The starting design was a helical minibinder of 69 residues, set against an SRPBCC family protein from Microbacterium. All structures and binding effects described here were predictions drawn from computer-built interfaces, and none was measured.

Target sequence: MPTRTLRNEFTLPVPARAVFDHVRDPRSYVGLSPLVIAVSDIEPLDGGFRYRAVERVPIVGRWTYDNPLRITLFGDGDGPFVVHGGVASNGGVHVDYRYDIADEGAGCRVVDVVTLHTPFGLTRFAASRARAVQQGRPAVLARRLVGD

Starting binder sequence: SAEEEAKRWYREEVGVEDEAVLERAARAFLRQYREKVISRANIMAGLYALAGERERAREYLRKFLEENQ

Predicted complex (target, then binder):
């Protein structure tokens, strides 16, 4: 199965714990991925959650498809923080994701790593879409956490 | 119409030329859309069309049509 890893690194003028507490909440992902319109069925796991989300995507013409996602999310709160998990979808793309979040100066540094597993022929397309989502996240987090 | 718009999409983006196939694809798709039925084959056909992989899109369209026969 073809794979692609995407990495982004950024800083925010808030404590690392503020970012950690936000991104370890399944509900925060509505709008962090612009196409994710809902989360539901949040069930606790040891160290995290299993939950569902819905992406609303136009795949055939202008008709939108509500793509169900099955997601795991785990957080480790021991200092430098980690949030990680997996996303499975019906399109044969699945994603492993990881945030590493650490205090730095008066704020924090976030490393955002996404590994895509795709069907043959879809890697470039899927990576292009995922990169756009990843590149947009710092602005969304700043707006939510810094109060812009 | 929705049927004619869907046929146009299959013709232009997937590269289907056979009118009978276009009619079958459009009708099956619109029925599933109304009924909120999810076909992995049709999803894959759409994804490969978006990626510019027309031959693979047509392979999955054939699978979609087989499922709806």
């Amino acid at each position: 199965m073809p794979t692609r890893t995407l990495r982004n690194e950024f800083t925010l003028p808030v404590p690392a714990r503020a970012v950690f507490d936000h991104v370890r909440d399944p509900r925060s992902y509505v709008g962090l991925s612009p196409l994710v319109i809902a989360v539901s069925d949040i069930e606790p796991l040891d160290g995290g959650f299993r939950y569902r989300a819905v992406e609303r995507v136009p795949i055939v013409g202008r008709w939108t498809y509500d793509n169900p996602l099955r997601i795991t999310l785990f957080g480790d709160g021991d200092g430098p923080f980690v949030v990680h998990g997996g996303v499975a979808s019906n399109g044969g793309v699945h994603v492993d994701y990881r945030y590493d979040i650490a205090d730095e100066g008066a704020g924090c540094r976030v490393v955002d790593v996404v590994t895509l597993h795709t069907p043959f022929g879809l890697t470039r397309f899927a990576a292009s879409r995922a990169r756009a989502v990843q590149q947009g996240r710092p602005a969304v987090l700043a707006r939510r956490l810094v109060g812009d | 119409s929705a049927e004619e718009e869907a046929k146009r999409w299959y013709r232009e983006e997937v590269g289907v030329e056979d009118e009978a196939v276009l009619e079958r694809a459009a009708r099956a798709f619109l029925r599933q859309y109304r009924e909120k039925v999810i076909s992995r084959a049709n999803i894959m056909a759409g994804l490969y069309a978006l990626a510019g992989e027309r031959e693979r899109a047509r392979e999955y369209l054939r699978k979609f049509l087989e499922e709806n026969q």

The binder's first two helices gathered around a strand–loop–strand segment of the target. Binder residues E5, A6, F29, L30 and Y33 surrounded the target's W63, while W9, Y10 and F29 covered its V60, and E5 formed a salt bridge with its R62. Further along, binder I38 and I43 rested against target Y65. The third helix reached across to target I59, L122 and F125, and its R40 and Y48 made hydrogen bonds to the backbone of target N90 and F120. Each mutant was made from, and compared with, the best design so far, called the incumbent.

## Mutant 1: A6V

A6V, in the first helix, was predicted to impair binding. Alanine had touched only the target's W63, whereas valine also reached V60. Binder A2 came against W63 too, but E5 lost its nonpolar contact with target R62. The branched side chain may have shifted the helix in this setting, though the contacts gave no clear reason for the loss.

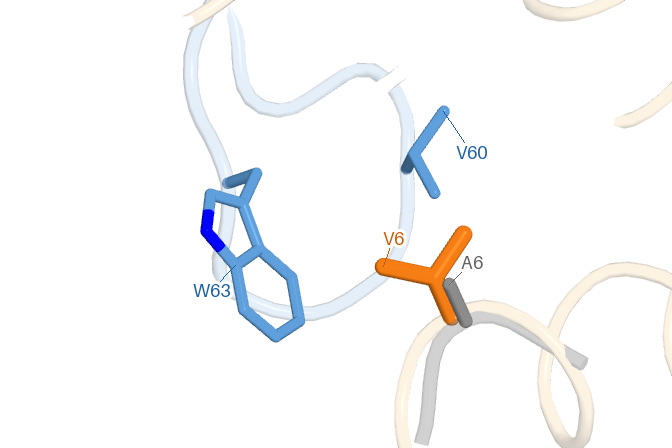
A6V is shown beside target V60 and W63, with the old side chain gray, the new one orange and the target's residues blue. Each close-up shows one of several predicted models, with close polar atoms joined by dashes; only those that persist from model to model count as bonds in the text.

## Mutant 2: W9K and Y48A

Together, W9K in the first helix and Y48A in the third sharply reduced predicted binding, and the mutant could not be placed reliably on the target. The tryptophan had covered target V60 and G61, while the tyrosine had lain against G121 and L122 and hydrogen-bonded to the F120 backbone. Losing broad aromatic surfaces at both sites probably explained the result, but the share of each was unknown.

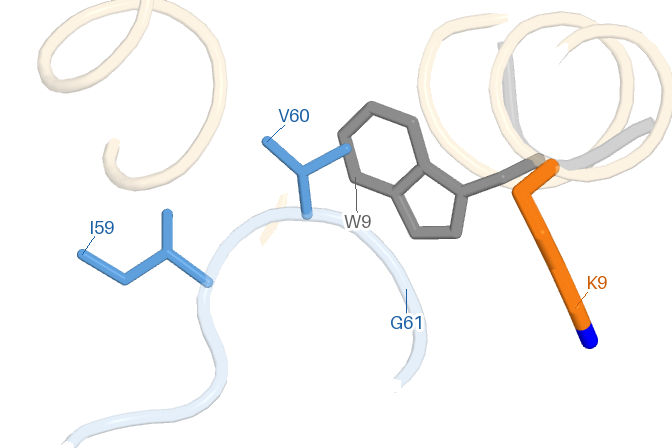
W9K is shown near target I59, V60 and G61, with the mutant laid onto the earlier design's pose.

## Mutant 3: Y33H

Predicted binding was essentially unchanged by Y33H, in the second helix. Histidine kept the contact with the target's W63 and added a hydrogen bond to the backbone of T64. A new hydrogen bond often does little more than repay the cost of displacing water, as may have happened here. The starting design remained the incumbent.

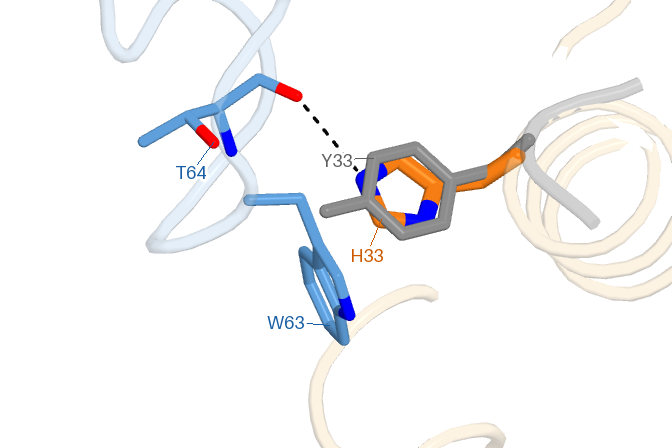
Y33H is shown with target W63 and T64.

## Mutant 4: G46A

G46A, in the third helix, was predicted to impair binding. Glycine had only grazed the target's I59, and the added methyl group pressed against it. Binder A2 gained contact with target W63, but L50 lost its hold on I59. Although alanine usually stabilizes a helix, the absence of a side chain here may have let I59 settle close to the binder.

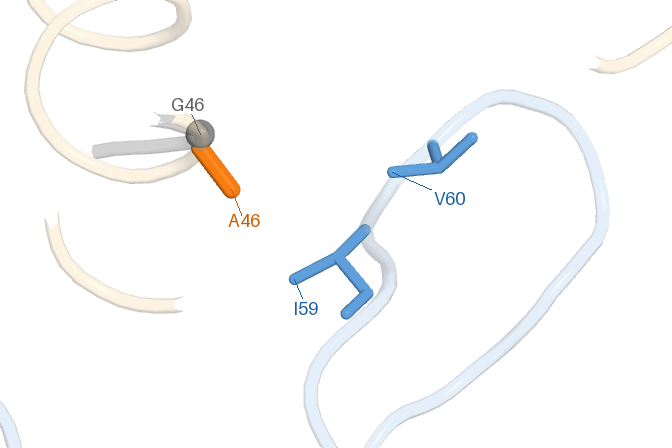
G46A is shown with target I59 and V60.

## Mutant 5: I38V

I38V, in the loop between the second and third helices, improved predicted binding. Valine lay against the target's Y65 just as isoleucine had, offering a nonpolar surface to the aromatic ring with one carbon fewer. The contacts did not explain the gain. This mutant became the incumbent.

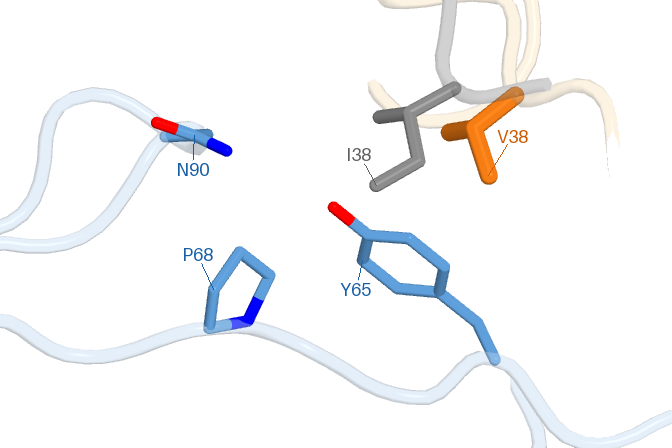
I38V is shown with target Y65, P68 and N90.

## Mutant 6: A6V, E13N and Y33H

The combination of A6V, E13N and Y33H was predicted to improve binding. V6 and H33 both stayed against the target's W63, and H33 again hydrogen-bonded to the T64 backbone. Binder A2 joined them at W63, while E5 lost its nonpolar contact with target R62. Position 13, in the first helix, made no lasting contact as either residue.

A6V had been unfavorable alone and Y33H neutral, so the gain may have come from E13N, from the combination or from the V38 background. All three mutations entered the incumbent.

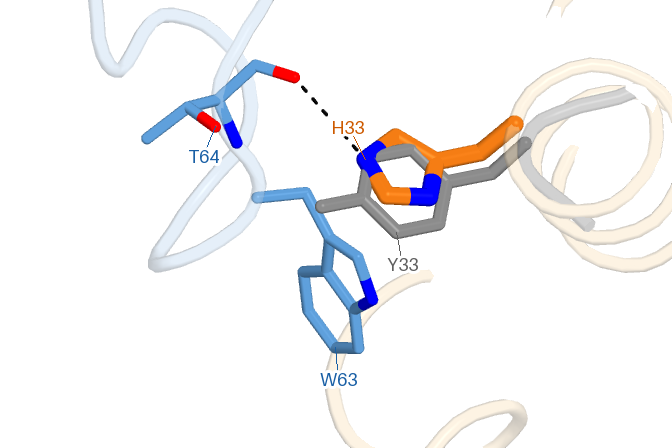
Y33H, one of this mutant's mutations, is shown with target W63 and T64.

## Mutant 7: V38L

V38L left predicted binding about the same. Leucine took over the loop's contact with the target's Y65, and binder F29 and L47 both gained contact with I59. These additions brought no evident benefit, and the incumbent kept its valine.

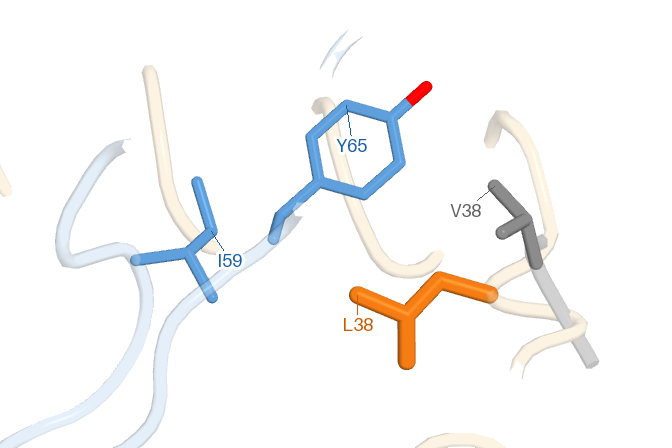
V38L is shown with target I59 and Y65.

## Mutant 8: G46E and L47I

G46E and L47I, neighbors in the third helix, were predicted to impair binding severely. The glutamate lay against target I59 and V60, and isoleucine retained leucine's contact with L122. Binder W9 lost touch with target G61, and Y48 with G121. A carboxylate is costly to bury against aliphatic groups, and the result agreed with the suggestion from G46A that space was tight. The β-branched isoleucine might also have contributed.

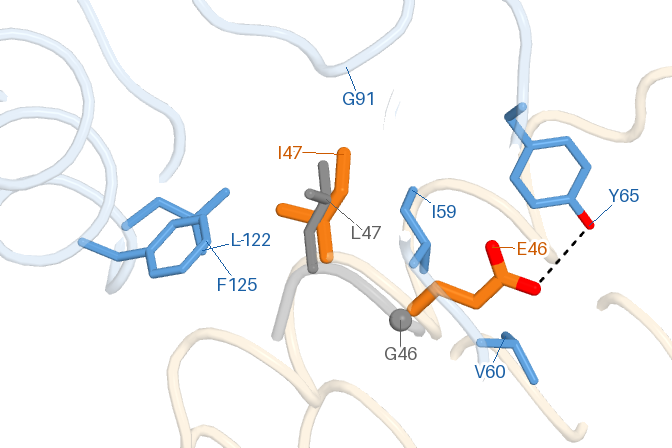
L47I and G46E are shown with target I59, V60, Y65, G91, L122 and F125.

## Mutant 9: V38L and N42A

Predicted binding was improved when V38L was paired with N42A. Leucine again met the target's Y65, and binder Y10 regained contact with V60. Position 42, early in the third helix, had no persistent target contact before or after. Since V38L alone had been neutral in the same incumbent, the comparison pointed to N42A, at least alongside L38. Alanine favors a helix more than asparagine does and may have steadied the binder. Both mutations were carried into the new incumbent.

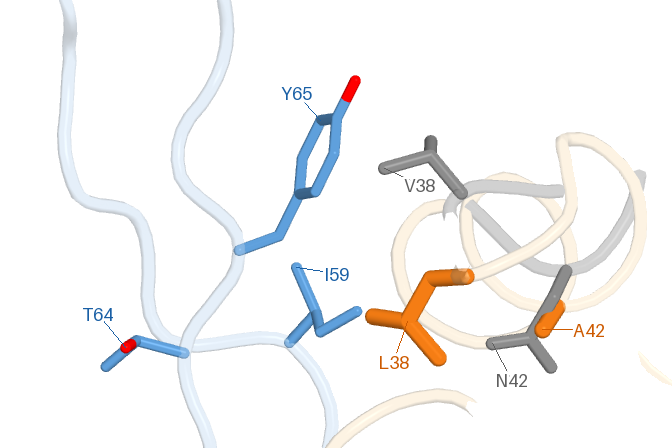
V38L and N42A are shown with target I59, T64 and Y65.

## Mutant 10: F29L, H33S and L50V

F29L, H33S and L50V together greatly reduced predicted binding. In the second helix, F29 had spanned target I59, V60 and W63, but leucine reached only V60. Serine at 33 merely brushed W63 and T64, without the hydrogen bond. In the third helix, V50 kept target F125 but let go of I59. Shortening all three side chains probably left the hydrophobic surface poorly covered.

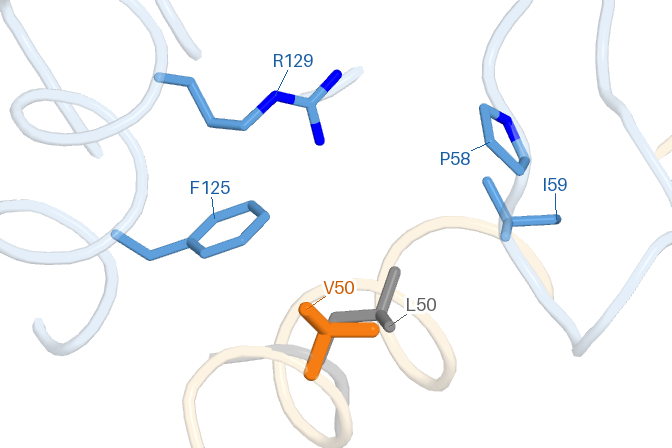
L50V is shown with target P58, I59, F125 and R129.

## Mutant 11: A2I, W9L and R56F

A2I, W9L and R56F were predicted to impair binding markedly. I2 stayed against the target's W63 and F56, in the fourth helix, against F120, but L9 lost tryptophan's contacts with V60 and G61. Binder E5 and V6 left W63, and the salt bridge to R62 broke. New contacts from binder E5, M44 and L47 to target V60, P119 and L122, respectively, did not compensate. A displaced first helix was a plausible cause, though no single mutation could be blamed.

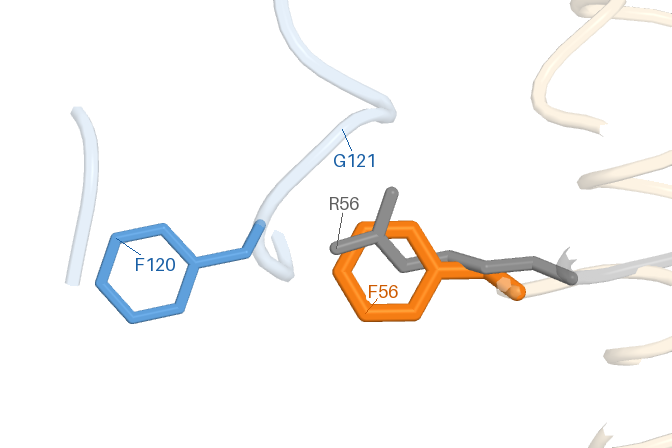
R56F is shown with target F120 and G121.

## Mutant 12: A2D and V6A

Predicted binding was reduced by A2D with V6A, both in the first helix. Aspartate remained against the target's W63 and formed a salt bridge with R62, while alanine kept W63 but lost the contact that valine had made with V60. An exposed ion pair competes with water and may have been worth less than the nonpolar contact surrendered.

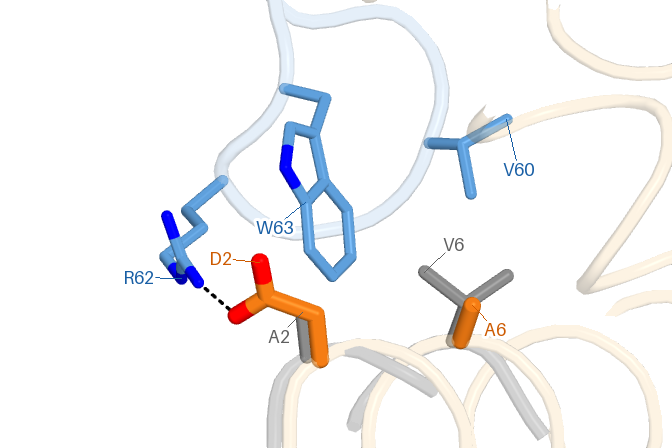
A2D and V6A are shown with target V60, R62 and W63.

## Mutant 13: I43V and R56K

With I43V and R56K, predicted binding was practically unchanged. The shorter valine, in the third helix, still reached the target's Y65, whereas lysine did not maintain arginine's contact with F120. That contact therefore seemed dispensable, unless the two mutations offset each other. The incumbent was retained.

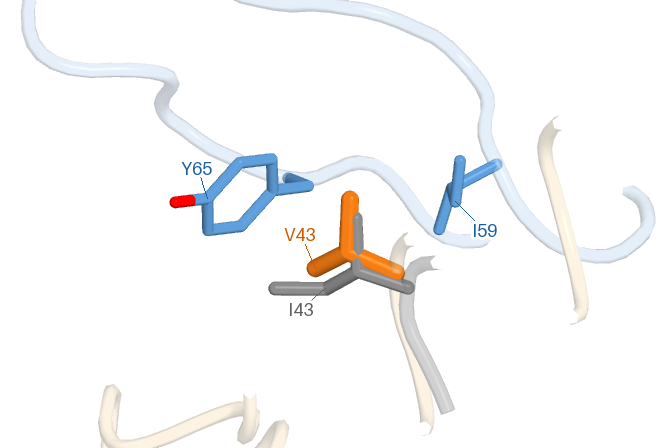
I43V is shown with target I59 and Y65.

## Mutant 14: V6A and L50V

V6A combined with L50V was predicted to impair binding. A6 still touched the target's W63 and V50 its F125, but they no longer reached V60 and I59, respectively. Each larger side chain had bridged two hydrophobic residues, which may have mattered in this incumbent. Neither shortening was isolated, and valine at 6 had been unfavorable in the starting design.

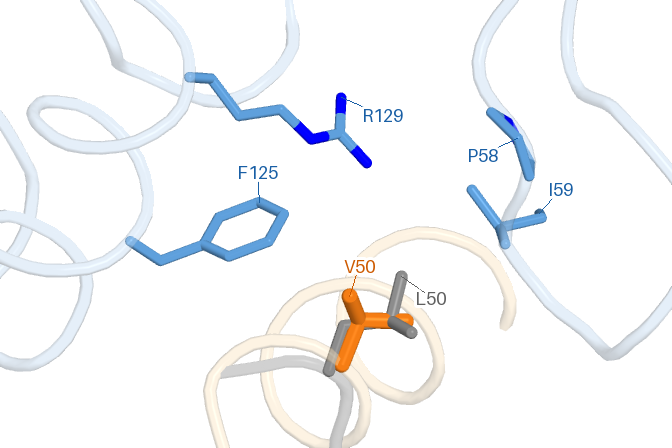
L50V is shown with target P58, I59, F125 and R129.

## Mutant 15: H33Y

Restoring the original tyrosine with H33Y reduced predicted binding. Tyrosine kept both the contact with target W63 and the hydrogen bond to the T64 backbone, and also leaned against T64, so lost contacts did not explain the result. The two residues had been equivalent in the starting design, suggesting that the smaller ring was preferred only after other positions had changed.

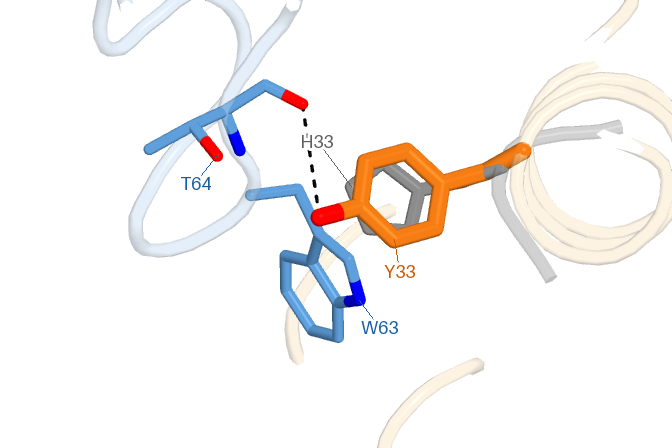
H33Y is shown with target W63 and T64.

## Mutant 16: Y10W and L30A

Y10W in the first helix and L30A in the second were predicted to impair binding substantially. W10 still met the target's V60 and A30 its W63. Binder E5 lost W63, while M44 and L47 gained target P119 and L122. Alanine may have left a gap beside W63, or the larger tryptophan may have crowded the helices, but the contacts did not distinguish these possibilities.

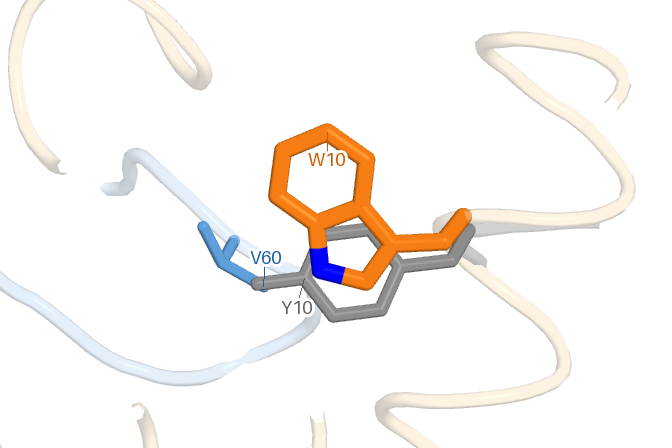
Y10W is shown with target V60.

## Mutant 17: W9F, F29W and L47E

Predicted binding was much reduced by W9F, F29W and L47E. F9 kept the target's V60 but lost G61, and W29 kept V60 and W63 but lost I59. Where L47 had rested against I59, glutamate only skimmed I59, G91, L122 and F125. Binder V6 left W63, Y10 left V60, and E5 traded its nonpolar contact with W63 for a hydrogen bond while moving against R62. Both the reshaped aromatic cluster and a charge in hydrophobic surroundings could have contributed.

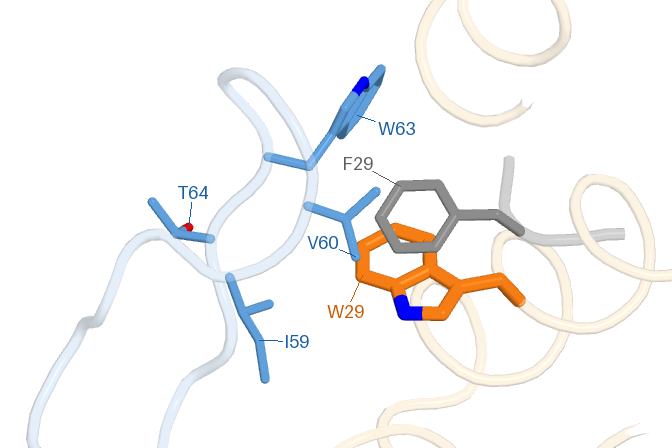
F29W is shown with target I59, V60, W63 and T64.

## Mutant 18: M44I

M44I, in the third helix, was predicted to impair binding severely. Methionine had made only glancing contact with the target's G91 and L122, and isoleucine grazed G91 alone. So small a difference did not account for so large an effect. A rigid, β-branched side chain may have fitted the helix or its surroundings less well than flexible methionine.

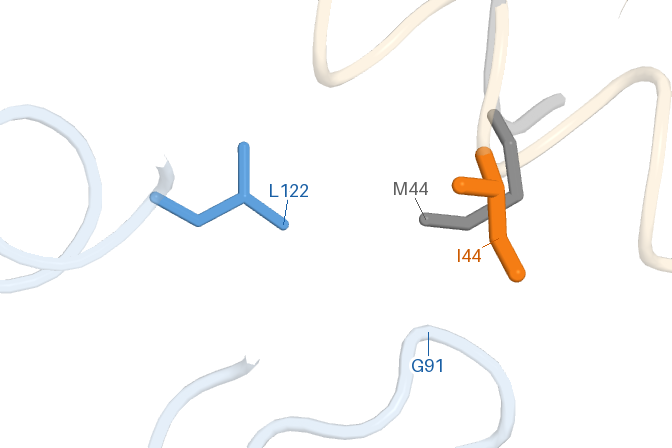
M44I is shown with target G91 and L122.

## The final design

The best design was mutant 9, which differed from the start by A6V, E13N, Y33H, I38L and N42A. Its predicted binding was greatly improved over the starting design, and its interface was modelled with confidence.

Final binder sequence: SAEEEVKRWYRENVGVEDEAVLERAARAFLRQHREKVLSRAAIMAGLYALAGERERAREYLRKFLEENQ

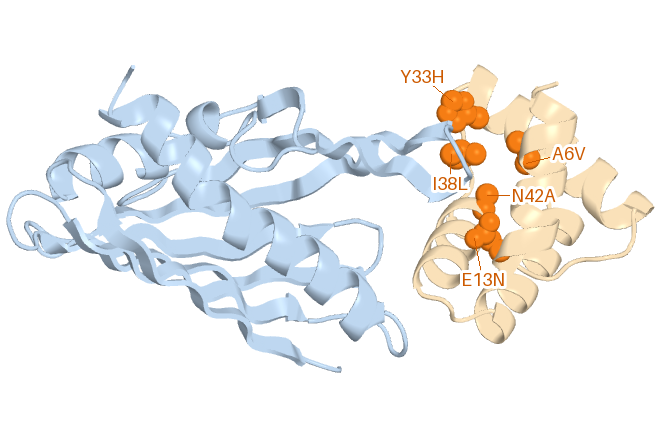
The whole final complex is shown with the target pale blue, the binder pale orange and the side chains that differ from the start as orange spheres.

## What the target wanted

The predictions favored close nonpolar coverage of the target's I59, V60 and W63. The binder supplied it with aromatic W9, Y10 and F29 and aliphatic V6, L30, L47 and L50, while E5 paired with target R62. Histidine suited position 33, beside W63 and the T64 backbone, although its advantage, like any benefit of V6, depended on the background. Target Y65 accepted aliphatic residues at 38 and 43, with some freedom in size. At the other patch, binder Y48 met the F120 backbone, G121 and L122, and L50 and A51 covered F125. Glycine was preferred at 46, methionine at 44, and alanine at 42, away from the contacts.

The predictions disfavored a side chain at 46 and isoleucine at 44. They also disfavored mutants that shrank or reshaped the large hydrophobic residues or placed charges among them, although those mutations were tested only in combination. An added salt bridge or hydrogen bond was no guarantee of better predicted binding.